# Reading the interface between a minibinder and a PFL domain-containing protein

The starting design is a 65-residue minibinder set against a PFL domain-containing protein from Halobacteria.

Target sequence: MTELPDERQLVVQAQSRLEEWTNGARTRAYVELFEGEDPLLAPEEMRRLDSLDSAMERGGGDGVWGTDQYGIHTTGGGSIGVVCVYHPQITADSVLRGDDGIDDETEERLNAALWRYSERVATLIADQLDEFVDRTER

Starting binder: MSREAERLLEEVFREAGKAFRQGLNVVALILPDGRMVQVAVPPEEVEEARRAFEEMLEEEERRAR

The binder's first helix lays Leu9, Phe13 and Phe20 on a largely hydrophobic surface, while Arg14 and Arg21 form salt bridges with acidic target residues. Its first strand pairs with the target's backbone, joining binder Val26, Ala28 and Ile30 to target Val85, Val83 and Gly81. A second helix rests along that same stretch of the target.

Every structure here, and every gain, loss or tie, is a computational estimate rather than a measurement. Each candidate is made from the best design so far, called the template, and compared with it.

## 1. L57A

Binder Leu57, in the second helix, rests on target Gly81. The L57A form is predicted to perform on a par with the template, which stays. Alanine only brushes target Ile80 and Val82, suggesting that leucine's bulk contributes little here.

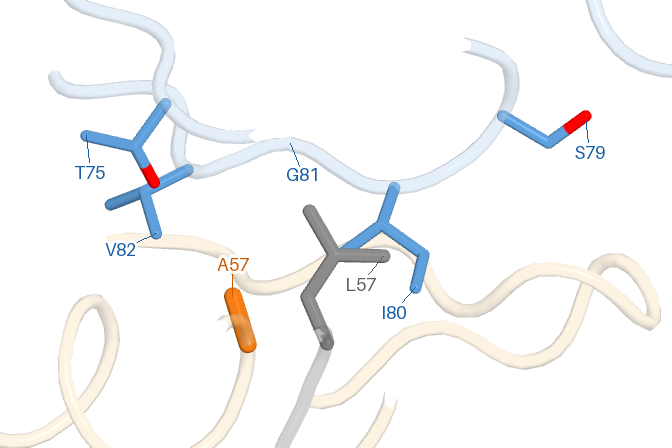
L57A beside target Thr75 and Ser79 through Val82, with the old side chain gray, the new one orange and target residues blue. Throughout, dashed lines are the polar contacts of just the one model drawn; only those that persist from model to model count as bonds in the text.

## 2. E10L

Binder Glu10, in the first helix, touches target Val133, hydrogen-bonds to Thr136 and lies near Glu137. Given E10L, the binder is expected to bind far more strongly, and this becomes the template.

Leucine packs against target Phe132, Val133 and Thr136. Removing repulsion between two glutamates while covering a hydrophobic patch probably outweighs the lost hydrogen bond.

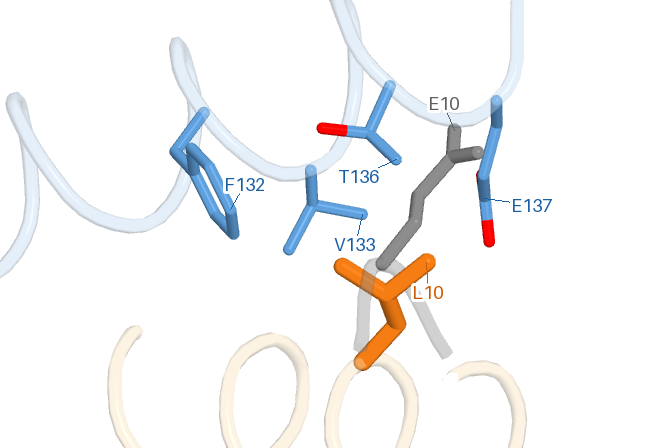
E10L with target Phe132, Val133, Thr136 and Glu137.

## 3. E6Q/L31D/V46A

Binder Glu6 grazes target Leu10 and Thr136, binder Leu31 has no lasting contact, and binder Val46 meets target Tyr86. With E6Q/L31D/V46A in place, modelled binding is about the same, so the template stands.

Gln6 settles against target Asp6, Glu7 and Leu10, and Ala46 still reaches Tyr86. Other first-helix contacts come and go, perhaps cancelling out.

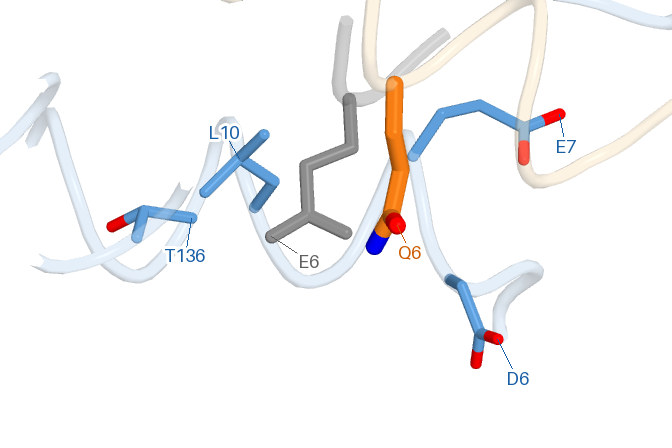
E6Q with target Asp6, Glu7, Leu10 and Thr136.

## 4. S2H/A16L/V26A

Binder Ser2 skims target Asp6 and Leu10. Binder Ala16 and Val26 both meet target Val85, by packing and backbone pairing respectively. Per the model, binding after S2H/A16L/V26A drops sharply, and the template is kept.

His2 makes no stable contact, Ala26 keeps the pairing, and Leu16 reaches target Leu18, Val85 and Leu129. Leucine may crowd a snug site, or Ala26 may support the strand poorly; the effects cannot be separated.

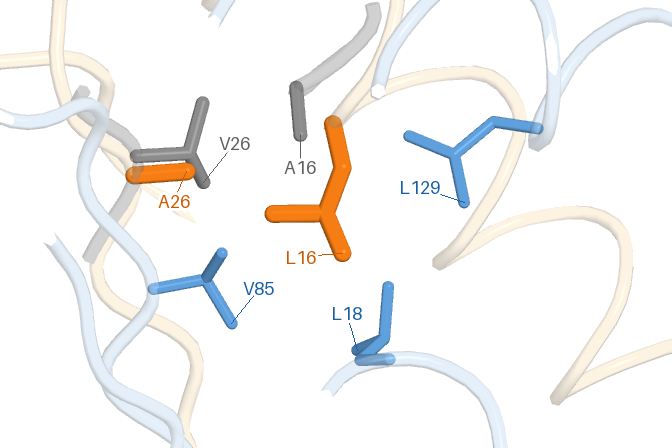
A16L and V26A with target Leu18, Val85 and Leu129.

## 5. I30R

Binder Ile30, on the strand, lies against target Ile80 and pairs with Gly81. With I30R, predicted binding comes out about equal, leaving the template unchanged.

Arginine keeps both interactions and adds a salt bridge to target Glu7. Such bridges often barely repay the cost of displacing water, which may apply here.

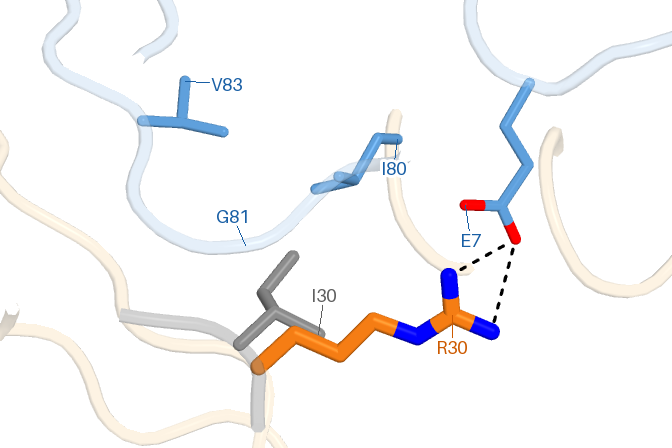
I30R with target Glu7, Ile80, Gly81 and Val83.

## 6. L29E

Binder Leu29, also on the strand, lightly touches target Gly81 and Val82. The L29E form is predicted to perform worse than the template and is dropped.

Glutamate hydrogen-bonds to target Ser79, but binder Ile30 loses its backbone bond, and binder Val27 and Arg50 leave target Cys84. The charge seems to unsettle the strand's fit.

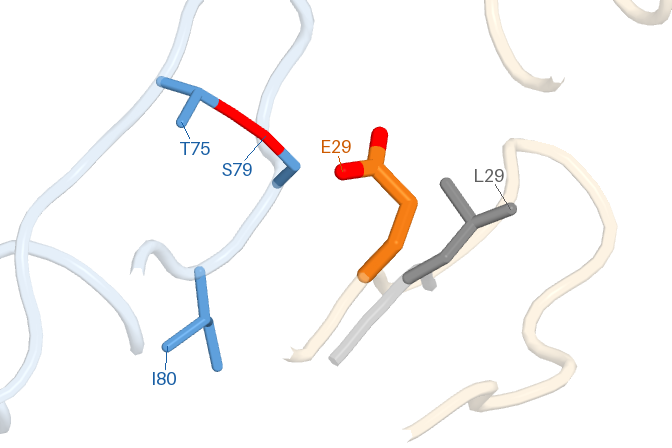
L29E, with the old binder laid onto the new pose, near target Thr75, Ser79 and Ile80.

## 7. I30Q/P32L/V46I

Binder Ile30 engages target Ile80 and Gly81, binder Val46 touches target Tyr86, and the binder's loop residue Pro32 has no regular partner. Given I30Q/P32L/V46I, the binder is expected to bind far less strongly, so the template stays.

Gln30 loses the backbone bond and only grazes target Glu7 and Ile80. Ile46 keeps its contact, and Leu32 gains none. A loosened strand end or the loss of proline's rigidity could be responsible.

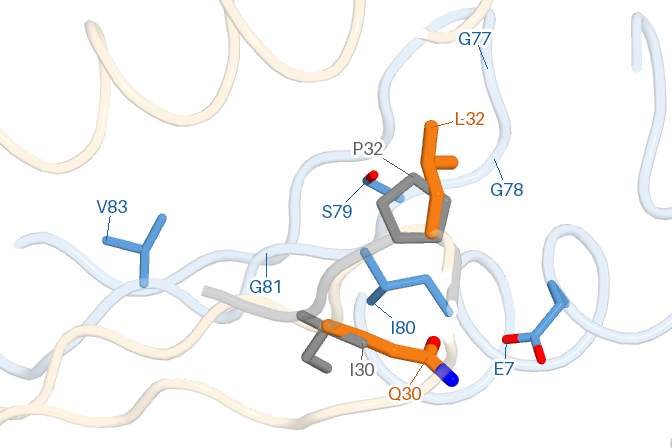
I30Q and P32L with target Glu7, Gly77 through Gly81, and Val83.

## 8. E47P

Binder Glu47, in the second helix, makes no sustained target contact. With E47P in place, computed binding is about the same, and the template is retained. Proline makes no contact either; although it often disrupts helices, this position appears to tolerate it.

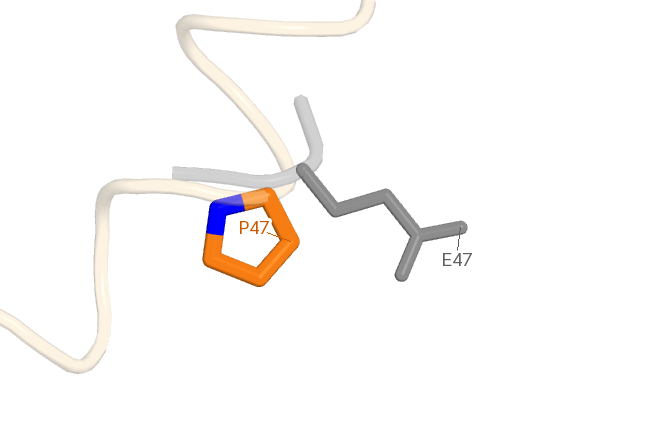
E47P, with no target residue close enough to be drawn.

## 9. V26S

Binder Val26 pairs its backbone with target Val85. Per the model, binding after V26S moves downward, and the mutation is set aside.

Serine keeps the pairing, so the contacts do not explain the decline. Valine's branched, hydrophobic side chain may stabilize the strand, which would also fit candidate 4, where alanine takes its place.

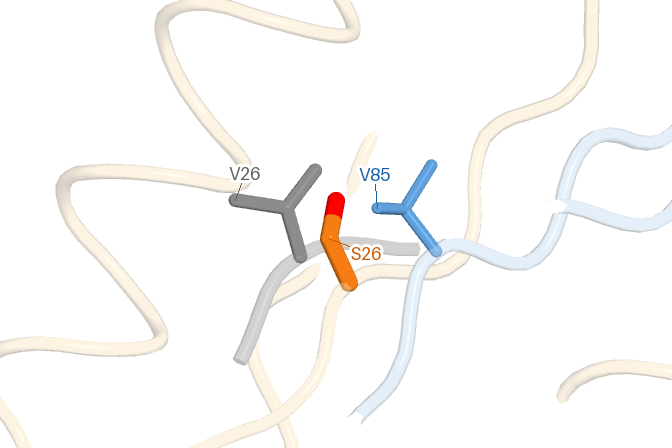
V26S with target Val85.

## 10. M1S

Binder Met1, at the chain's tip, just reaches target Glu7. With M1S, predicted binding comes out stronger, making this the new template.

Ser1 has no persistent contact, but binder Ser2 now hydrogen-bonds to target Glu7, and binder Leu10 and Phe13 gain target Leu10 as some other contacts lapse. The benefit may be indirect, through a resettled helix.

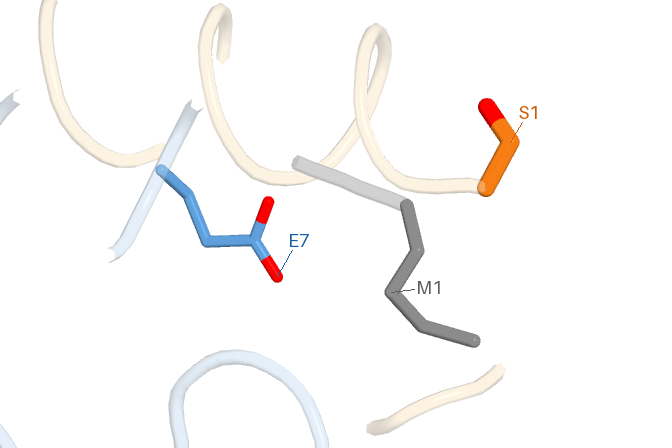
M1S with target Glu7.

## 11. F20Q

Binder Phe20 sits between target Val85 through Pro88 and the target helix bearing Ile125 and Ala126. The F20Q form is predicted to perform worse, so the template holds.

Glutamine touches only target Ala122 and Ala126. The broad aromatic ring probably bridges the two surfaces in a way that a slender polar side chain cannot.

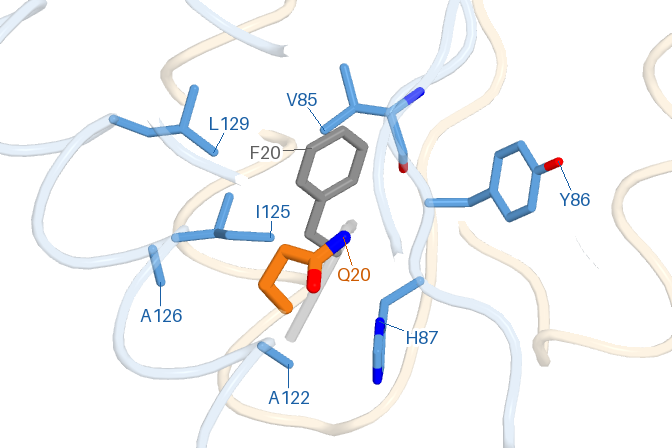
F20Q with target Val85, Tyr86, His87, Ala122, Ile125, Ala126 and Leu129.

## 12. A5V/L8F/N25S

In the binder's first helix, Ala5 touches target Glu7 and Leu8 has no steady partner. Binder Asn25 lies on target Tyr86 and hydrogen-bonds to the His87 backbone. Given A5V/L8F/N25S, the binder is expected to bind more strongly, and all three mutations enter the template.

Val5 contacts target Glu7, Leu10 and Ile80, Phe8 reaches target Ile80 and Val83, and Ser25 preserves asparagine's interactions. Added hydrophobic packing is a plausible cause, though no single mutation can be credited.

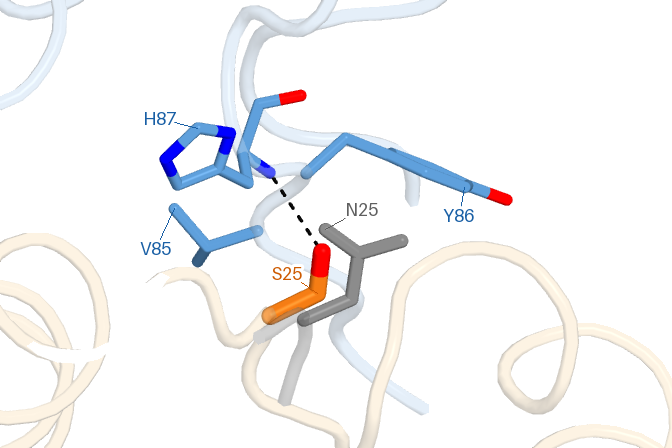
N25S with target Val85, Tyr86 and His87.

## 13. L9Y/F53N/L57N

Binder Leu9 nestles against target Leu10 and Val11, while binder Phe53 and Leu57 cover target Val82 and Gly81. With L9Y/F53N/L57N in place, modelled binding is far weaker, and the template stays.

Tyr9 contacts target Val11, Ala14 and Val83, Asn53 remains on Val82, and Asn57 skims Ile80. Tyrosine may displace the first helix, or the asparagines may weaken the second helix's packing.

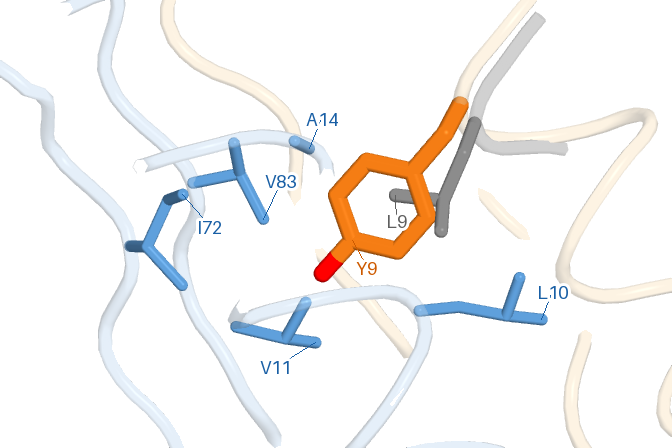
L9Y with target Leu10, Val11, Ala14, Ile72 and Val83.

## 14. S1L/L10E/P43V

Binder Ser1 now bonds through its backbone to target Glu7. Binder Leu10 covers target Phe132, Val133, Thr136 and Glu137, and binder Pro43 grazes target His87 and Gln89. Per the model, binding after S1L/L10E/P43V declines, so the template is kept.

Leu1 loses the bond, Val43 has no stable contact, and Glu10 only brushes its patch. Candidate 2 makes the restored glutamate a likely contributor.

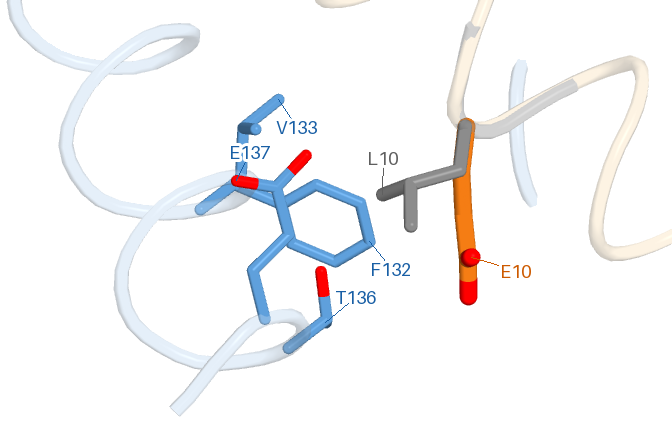
L10E with target Phe132, Val133, Thr136 and Glu137.

## 15. S1E/F13A/A28M

Binder Phe13 sits among target Ala14, Trp21, Ile72, Leu129 and Phe132. Binder Ser1 and Ala28 bond through their backbones to target Glu7 and Val83. With S1E/F13A/A28M, predicted binding comes out weaker, and the template remains.

Ala13 retains only Leu129 and Phe132, Glu1 loses its bond, and Met28 stays paired. An underfilled hydrophobic pocket is a reasonable explanation, although the other mutations may contribute.

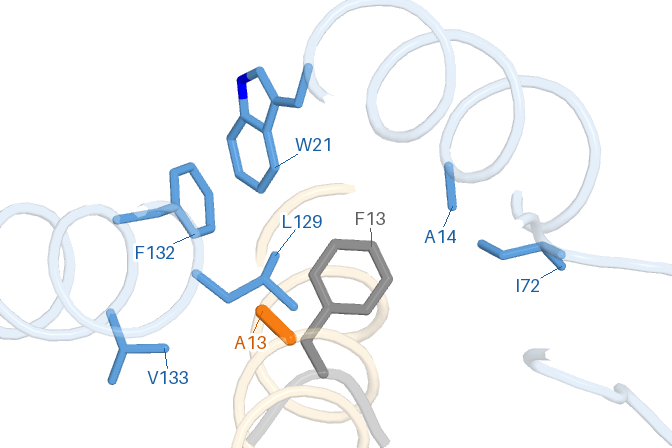
F13A with target Ala14, Trp21, Ile72, Leu129, Phe132 and Val133.

## 16. V5D/F20L/S25N

Binder Val5 touches target Glu7, Leu10 and Ile80. Binder Phe20 spans target Val85 through Pro88, Ala122 and Ile125, and binder Ser25 engages target Tyr86 and His87. The V5D/F20L/S25N form is predicted to perform worse and is not carried forward.

Asp5 barely reaches the target, Leu20 contacts only target Ala122, Ile125 and Ala126, and Asn25 keeps serine's interactions. Lost packing at positions 5 and 20 could account for the decline.

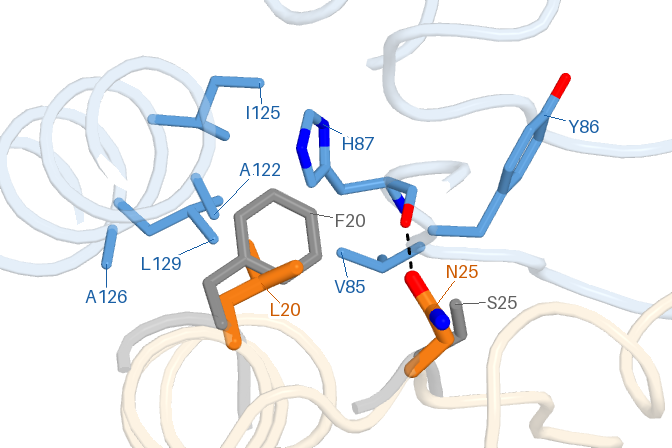
F20L and S25N with target Val85, Tyr86, His87, Ala122, Ile125, Ala126 and Leu129.

## What the target asks of a binder

The best design is candidate 12, carrying M1S/A5V/L8F/E10L/N25S. It is predicted to bind far better than the start, with a confidently modelled interface.

Final binder: SSREVERFLLEVFREAGKAFRQGLSVVALILPDGRMVQVAVPPEEVEEARRAFEEMLEEEERRAR

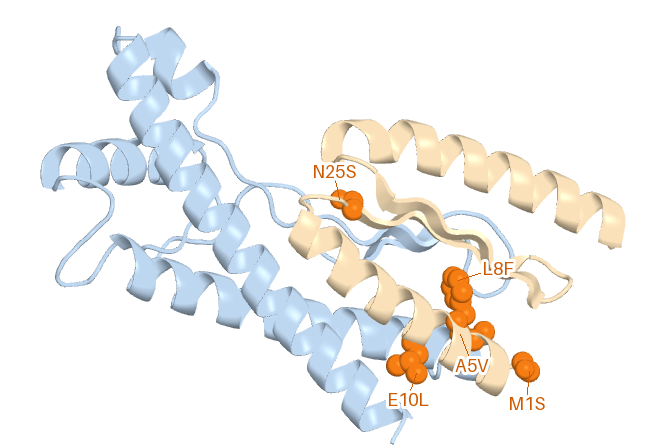
The final complex, with the target pale blue, the binder pale orange and side chains that differ from the start as orange spheres.

The predictions favor a hydrophobic face on the binder's first helix. Single mutations support leucine over glutamate at position 10 and phenylalanine over glutamine at 20, along with serine over methionine at the tip. Evidence for Val5, Phe8, Leu9, Phe13 and a small Ala16 comes from grouped mutations and is less certain. Binder Arg14 and Arg21 complement target Glu137, Asp127 and Asp130, though neither arginine is tested.

The predictions also favor a strand paired with target Val83 and Val85, with hydrophobic binder residues at 26 and 29. Binder positions 30, 47 and 57 tolerate arginine, proline and alanine respectively. The changes to avoid, on these predictions, are an acid at position 10, smaller or polar replacements for Phe13 and Phe20, and new polar contacts gained at the expense of the strand's fit.